The binder covers a largely acidic patch on an acyl carrier protein from Burkholderiales, where a loop and its neighbouring helices present aspartates and glutamates alongside a pair of lysines. It is an antibody Fv, with heavy (HC) and light (LC) chains each numbered sequentially.

Target sequence: MNASPSQTASLQADTVSDWLVDYLARKLSIDPKKIDTEATFAEYGVDSMIAIVMSGDLSSWAACDLNPTALYEYPSISALSQHICELKGQGALAAGSMA

Starting design: VH: QVQLVQSGAEVKKPGASVKVSCKGSGYYFRRFDIHWVRQAPGQRLEWIGEIWPYDGETRYNQKFKGRVTLTVDISASTAYMELSSLRSEDTAVYYCARLRQKGKRFDIWGQGTLVTVSS VL: DVVMTQSPLSLPVTPGEPASISCRSSQSLLDSNGYNYLNWYLQKPGQSPQLLIYGASNRASGVPDRFSGSGSGTDFTLKISRVEAEDVGVYYCMQSFQTPYTFGQGTKVEIK

Modelled complex:
Amino acid sequence: MNASPSQTASLQADTVSDWLVDYLARKLSIDPKKIDTEATFAEYGVDSMIAIVMSGDLSSWAACDLNPTALYEYPSISALSQHICELKGQGALAAGSMA
Amino acid sequence: QVQLVQSGAEVKKPGASVKVSCKGSGYYFRRFDIHWVRQAPGQRLEWIGEIWPYDGETRYNQKFKGRVTLTVDISASTAYMELSSLRSEDTAVYYCARLRQKGKRFDIWGQGTLVTVSS
Amino acid sequence: DVVMTQSPLSLPVTPGEPASISCRSSQSLLDSNGYNYLNWYLQKPGQSPQLLIYGASNRASGVPDRFSGSGSGTDFTLKISRVEAEDVGVYYCMQSFQTPYTFGQGTKVEIK
């Protein structure tokens, strides 16, 4: 029963947001301070191929099962961060409530 | 939902200082610049300066340099503007506003704080 | 500093009629990507400003489609296709191309 700490650990929305800001800034070669977390990925020119790669990298980092279409369903850093936080929080809440 | 709520009106004498607060809610406060803008009675809006909450970096309109200090308390999601050496010309409504980095526009404004400077 | 000049400064209108407001900047607001850093705000009586248009022509969320913006570089226009009673207030253009951000003098729109 080797659930990795990442699989059952909660993630703060702010932590996910910071990761996504850094990721998008590197992909687009722009200053992280210029990333608007409520703008859409499409407004930043993220195409479907970048979105698929990004969702895979995010899924690996957050240790969760993320649909390849997640960036379409949650089309901003803010919306996607909240979604990841909710996914991880649901698992963490179930574990925490047993205490 | 997303809002900026400012502290109440102030009456000050010339030479005093005033500190106006601006509390953000409903969004990631540290991720958006907070700007300050004032409007004297019947006059156009005038930009005072900006603060990036994440690192406290500031930029001021040269007109106010030396008299204005912008600060932030991230744990309280609150930005502050302090204006010192007040003059009657500083009588105005002071607004805080959130800047959207993509497209550089003020999408959310506080309700305004009237500061009256009179002897 | 970039100087912003609006005309007219006062605009009495009949309800249901169109209105047009001009804004001119002392330098180009167009960046190398073709974006114009020109915004329009409405300040209704007793209220704080609210965003209407950004990037010269993009309506902000919740803004009725009777509002439209146009122009590029140094010359910009805000149009209201059919003025309604709720549209009264002072309209300001603002440049966000460079600091200090600067506003026009305002155009007071009122029902006559």

At the start, HC Arg98 and Arg100 in CDR-H3 form salt bridges with target Glu38 and Asp36, respectively. CDR-H2 gathers around target Lys33, while CDR-H1 reaches the helix carrying target Ser17 and Asp18. All structures and binding outcomes here are computational estimates, and none has been measured. Each candidate is built from the current lead, initially the starting design, and compared with it.

## Candidate 1: HC R98Y

Built from the starting design, the HC R98Y candidate is predicted to be a far weaker binder. Tyrosine cannot replace the salt bridge from HC Arg98 to target Glu38, which plausibly explains the loss. The candidate has no reliable modelled placement, so its new contacts are unknown.

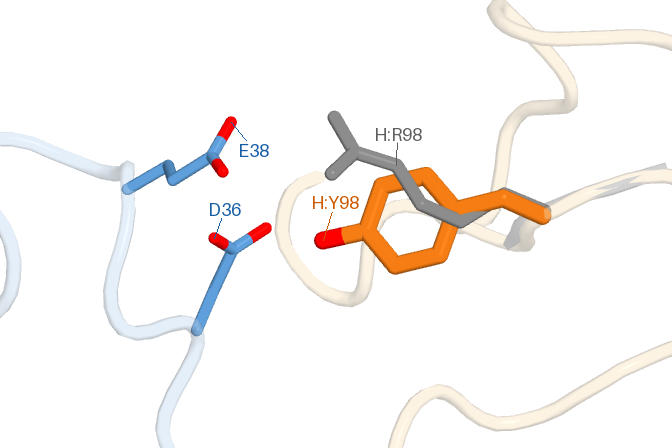
HC R98Y laid onto the lead's pose, with the old side chain gray, the new one orange, and target Asp36 and Glu38 blue. Here and below, any dashes link polar atoms that lie close in one sampled model; the description keeps to bonds found in a majority of the models.

## Candidate 2: HC W52F

After HC W52F, the binder is predicted to hold the target more tightly than the current lead does. Both rings rest against target Lys33, and elsewhere HC Tyr28 gains contact with target Asp18. The smaller ring may let the binder settle better, though the contacts do not establish this. The candidate becomes the current lead.

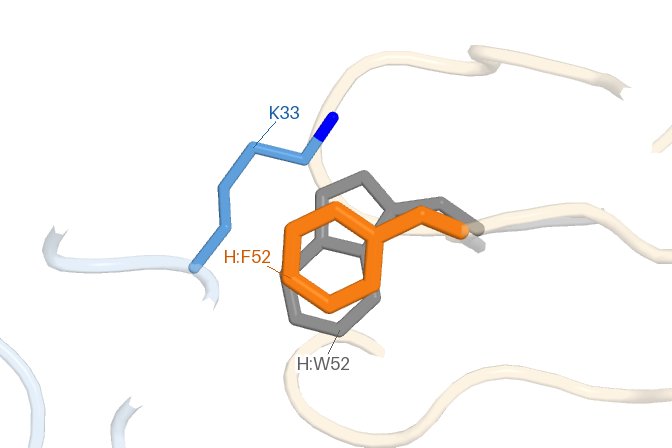
HC W52F beside target Lys33.

## Candidate 3: HC R98G

HC R98G renders the modelled binder far less sticky toward the target. Glycine removes the side chain that pairs with target Glu38, and no trustworthy bound arrangement emerges. Since both a bulky and a minimal replacement fare badly, arginine's charge and reach probably matter here.

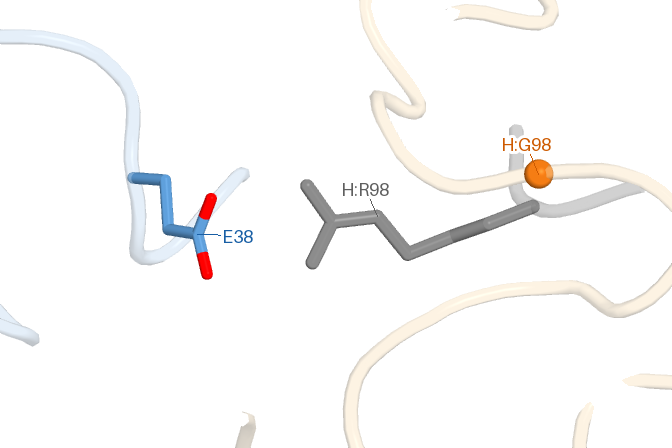
HC R98G laid onto the lead's pose near target Glu38.

## Candidate 4: HC Q101E

What HC Q101E does to predicted binding is reduce it. Glutamate keeps the backbone hydrogen bond to target Asp36 and the contact with target Lys34, but loses glutamine's packing against Asp36. The two side chains have similar shapes, so repulsion from that aspartate is a likely cause. The lead keeps glutamine.

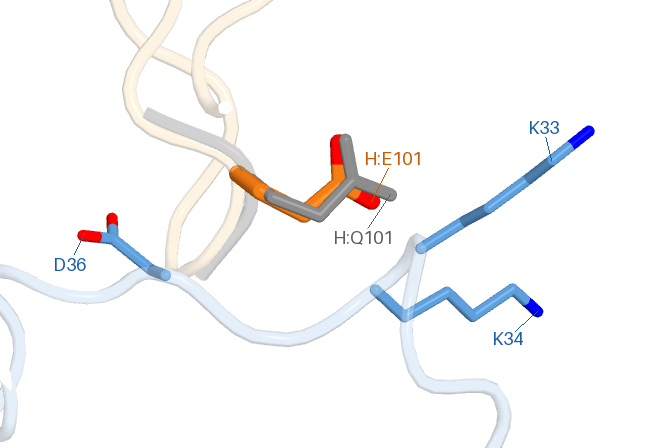
HC Q101E with target Lys33, Lys34 and Asp36.

## Candidate 5: HC Y28N

With HC Y28N included, the binder is expected to track the current lead closely. Tyrosine lies against target Asp14, Ser17 and Asp18 and hydrogen-bonds to Asp18, whereas asparagine only grazes Asp14 and Ser17. Meanwhile HC Arg30 gains packing against target Asp14 and a hydrogen bond to its backbone, which may compensate. The substitution is not kept.

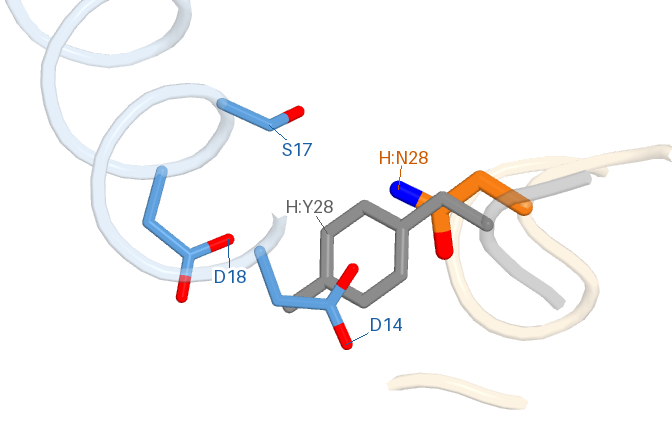
HC Y28N with target Asp14, Ser17 and Asp18.

## Candidate 6: HC D33S

Between the current lead and the HC D33S candidate, the better predicted binder is the candidate. Neither side chain makes a lasting contact with the target, so contacts do not explain the gain. One possibility is that removing a negative charge eases longer-range repulsion from this acidic surface. HC D33S joins W52F in the current lead.

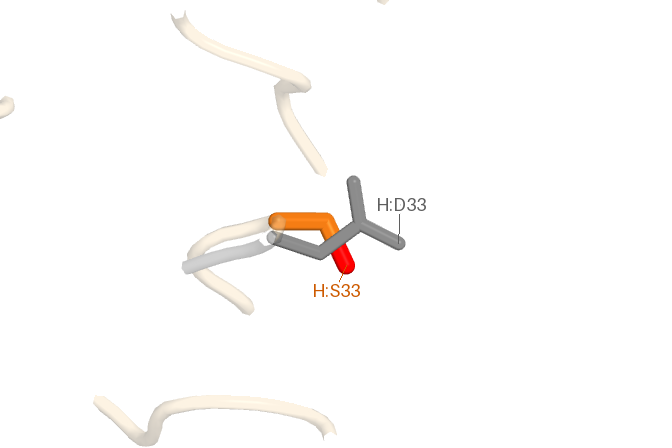
HC D33S, with no target residue close enough to draw.

## Candidate 7: HC F32Y

The HC F32Y candidate, built from this new lead, is computed to be neither stronger nor weaker. Tyrosine retains phenylalanine's contact with target Glu38, adds packing against Asp36, and hydrogen-bonds to Asp36, Thr37 and the backbone of Thr37 and Glu38. HC Arg100 also gains a salt bridge to target Glu38, and HC Gln101 a contact with target Ile35. The new bonds may only repay the cost of stripping water from polar groups. Phenylalanine stays.

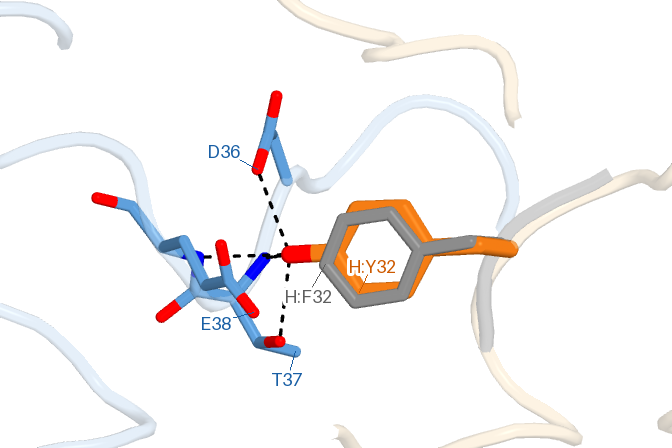
HC F32Y with target Asp36, Thr37 and Glu38.

## Candidate 8: HC F52E and R98N

After HC F52E and R98N, the binder is predicted to hold on far more loosely than the current lead. It gives up both the ring against target Lys33 and the arginine paired with target Glu38, and its position on the target becomes uncertain. Either loss could contribute, and neither substitution is kept.

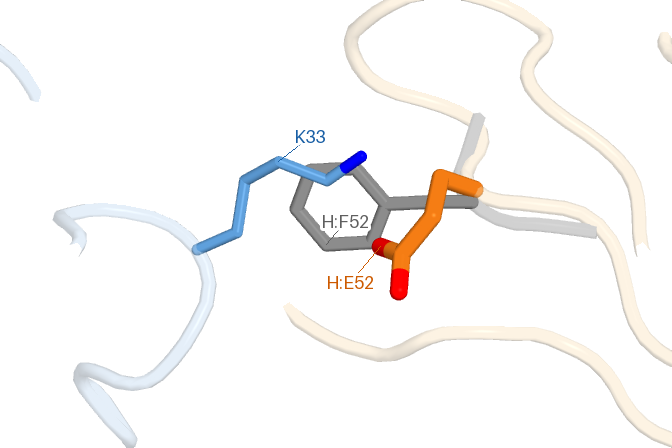
HC F52E laid onto the lead's pose beside target Lys33.

## Candidate 9: HC F52E and R98K

Together, HC F52E and R98K make the modelled binder far less sticky. In principle, glutamate could pair with target Lys33 and lysine with target Glu38, but no dependable pose supports either pairing. Lysine may be a poor stand-in for arginine's broad, forked tip, or losing the HC Phe52 ring may be costly by itself. The lead is unchanged.

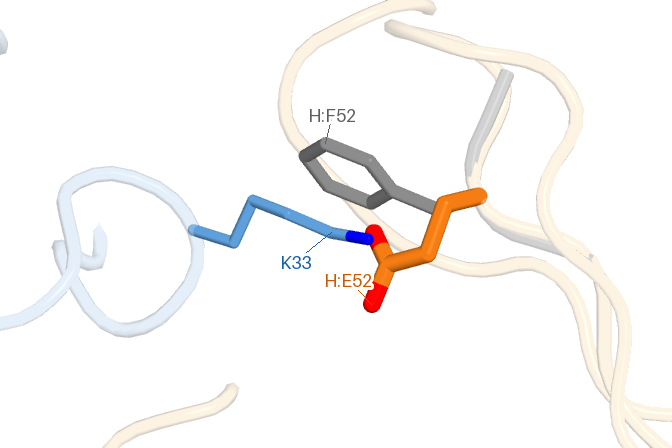
HC F52E from this candidate, laid onto the lead's pose beside target Lys33.

## Candidate 10: HC Y28S and K102L

The predicted effect of HC Y28S with K102L on binding is essentially nothing. Serine gives up tyrosine's helix contacts and only brushes target Asp14, while HC Arg30 gains packing, a salt bridge and a hydrogen bond to the backbone at that aspartate. Leucine preserves lysine's backbone hydrogen bond to target Asp36 and its packing against Asp36, Ala39, Glu43 and Tyr44, but loses a hydrogen bond to the Glu43 backbone. The substitutions may each be neutral or may offset one another, and the lead stays as it is.

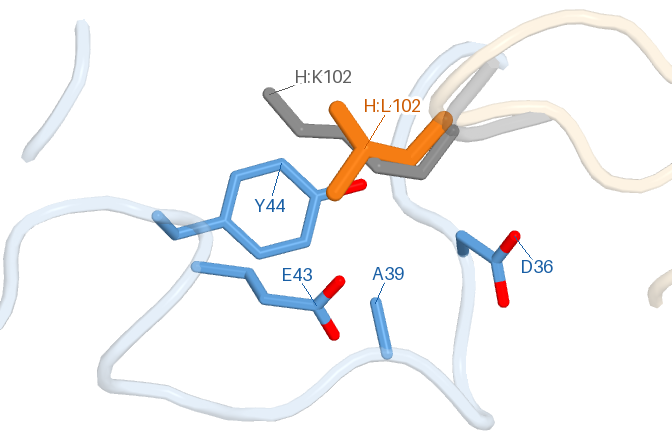
HC K102L with target Asp36, Ala39, Glu43 and Tyr44.

## Candidate 11: HC F32I and Y54H

With HC F32I and Y54H included, the binder is expected to underperform the current lead. Isoleucine still meets target Glu38, but histidine loses tyrosine's faint contact with target Asp18. That aspartate also loses its packing with HC Tyr28, while gaining a salt bridge to HC Arg30. A poorer fit after replacing two large rings is plausible, though neither substitution can be singled out. Both are dropped.

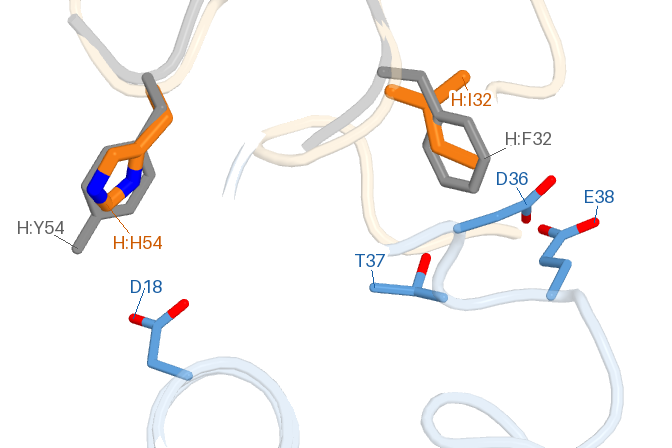
HC F32I and Y54H with target Asp18, Asp36, Thr37 and Glu38.

## Candidate 12: HC K102L and K104N

Of the current lead and the candidate carrying HC K102L and K104N, the candidate is the better predicted binder. Leucine again keeps lysine's packing and its backbone hydrogen bond to target Asp36, while HC position 104 has no persistent target contact before or after. Nearby, HC Arg100 gains a salt bridge with target Glu38, and HC Gln101 now rests against target Ile35 and hydrogen-bonds to its backbone.

These gains suggest that CDR-H3 seats better on the target loop. Neither substitution is tested alone, so the credit belongs to the pair, and both enter the current lead.

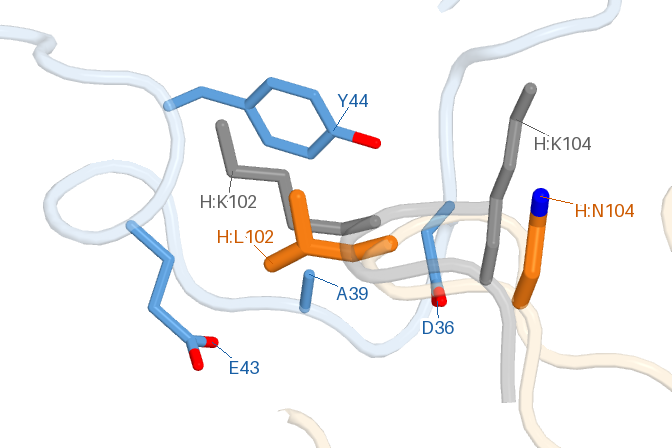
HC K102L and K104N with target Asp36, Ala39, Glu43 and Tyr44.

## Candidate 13: HC Y28S and LC N33K

Built from the updated lead, the candidate with HC Y28S and LC N33K is predicted to bind about equally well. Serine again reduces tyrosine's helix contacts to a light touch on target Asp14, and HC Arg100 loses its hydrogen bond to the backbone of target Glu38. LC position 33 makes no steady contact as either residue. The result suggests that HC Tyr28 contributes less than its contacts imply. Neither substitution is carried forward.

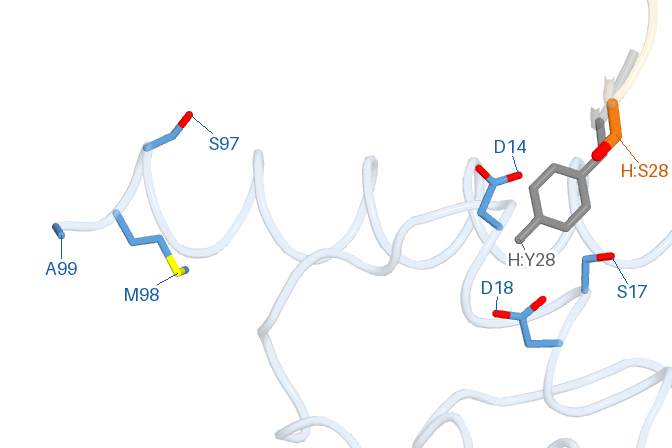
HC Y28S with target residues including Asp14, Ser17 and Asp18.

## Candidate 14: HC G26D and Y27V

After HC G26D and Y27V, the binder's computed grip is far looser than the current lead's. Where glycine makes no steady contact, aspartate puts a negative charge near target Glu38, and valine loses tyrosine's marginal contact with that same residue. HC Tyr28 shifts from target Asp14 and Asp18 to Ala13 and Ser78. Charge repulsion, a reshaped CDR-H1 or both could be responsible, and the pair is set aside.

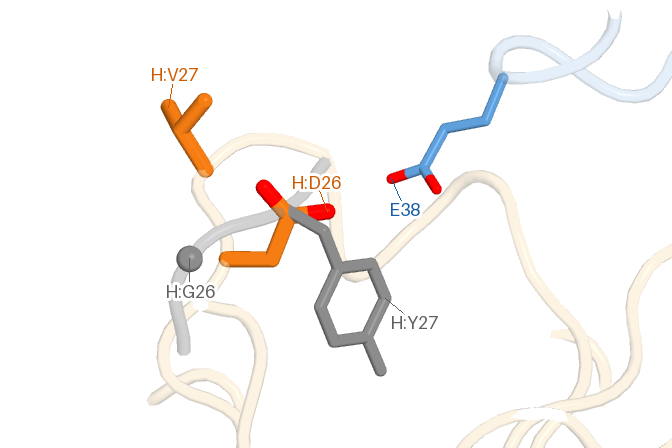
HC G26D and Y27V near target Glu38, with the lead laid onto the candidate's pose.

## Candidate 15: HC R100H

HC R100H leaves the modelled binder far less sticky toward the target. Arginine lies against target Asp36 and Glu38, forms salt bridges with both, and hydrogen-bonds to the Glu38 backbone. Histidine manages only packing and a hydrogen bond with Asp36. Being shorter and mostly uncharged at neutral pH, it probably cannot serve both acids. The lead keeps arginine.

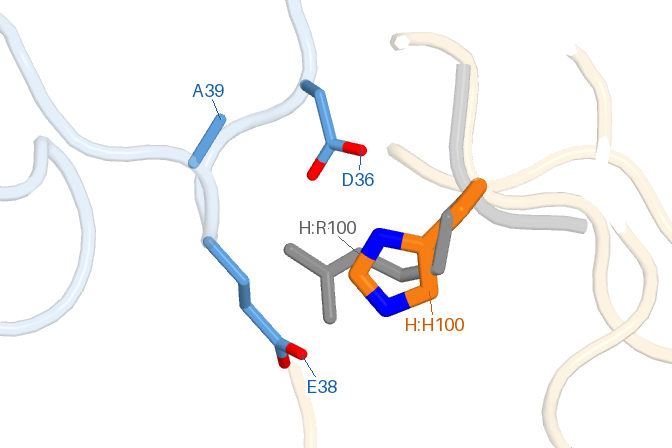
HC R100H with target Asp36, Glu38 and Ala39.

## What the predictions favor

The best design overall is candidate 12, which carries HC D33S, W52F, K102L and K104N. It is predicted to bind far better than the start, and its interface is modelled with confidence.

Final design: VH: QVQLVQSGAEVKKPGASVKVSCKGSGYYFRRFSIHWVRQAPGQRLEWIGEIFPYDGETRYNQKFKGRVTLTVDISASTAYMELSSLRSEDTAVYYCARLRQLGNRFDIWGQGTLVTVSS VL: DVVMTQSPLSLPVTPGEPASISCRSSQSLLDSNGYNYLNWYLQKPGQSPQLLIYGASNRASGVPDRFSGSGSGTDFTLKISRVEAEDVGVYYCMQSFQTPYTFGQGTKVEIK

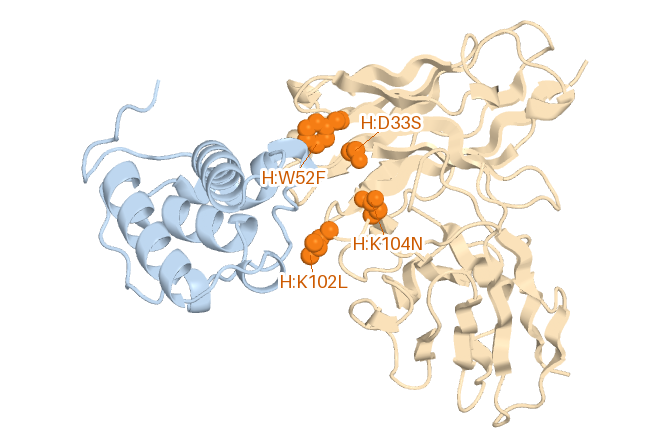
The final complex, with the target pale blue, the binder pale orange and the side chains that differ from the start as orange spheres.

Above all, the predictions favor arginines at HC 98 and 100, facing the target's acidic loop at Glu38 and Asp36. Beside them, neutral glutamine suits HC 101, and leucine at HC 102 covers target Ala39, Glu43 and Tyr44, faring best when paired with asparagine at HC 104. Around target Lys33, phenylalanine is preferred to tryptophan at HC 52, with HC Asp55 and Glu57 supplying salt bridges whose importance is untested. Serine is preferred to aspartate at HC 33, either phenylalanine or tyrosine serves at HC 32, and HC 28 appears to tolerate small polar residues.

The changes to avoid, on these predictions, are replacing either of the two arginines and placing acidic side chains near target Asp36 or Glu38. The favored binder meets that loop with well-placed positive charges and surrounds them with neutral side chains that fit closely.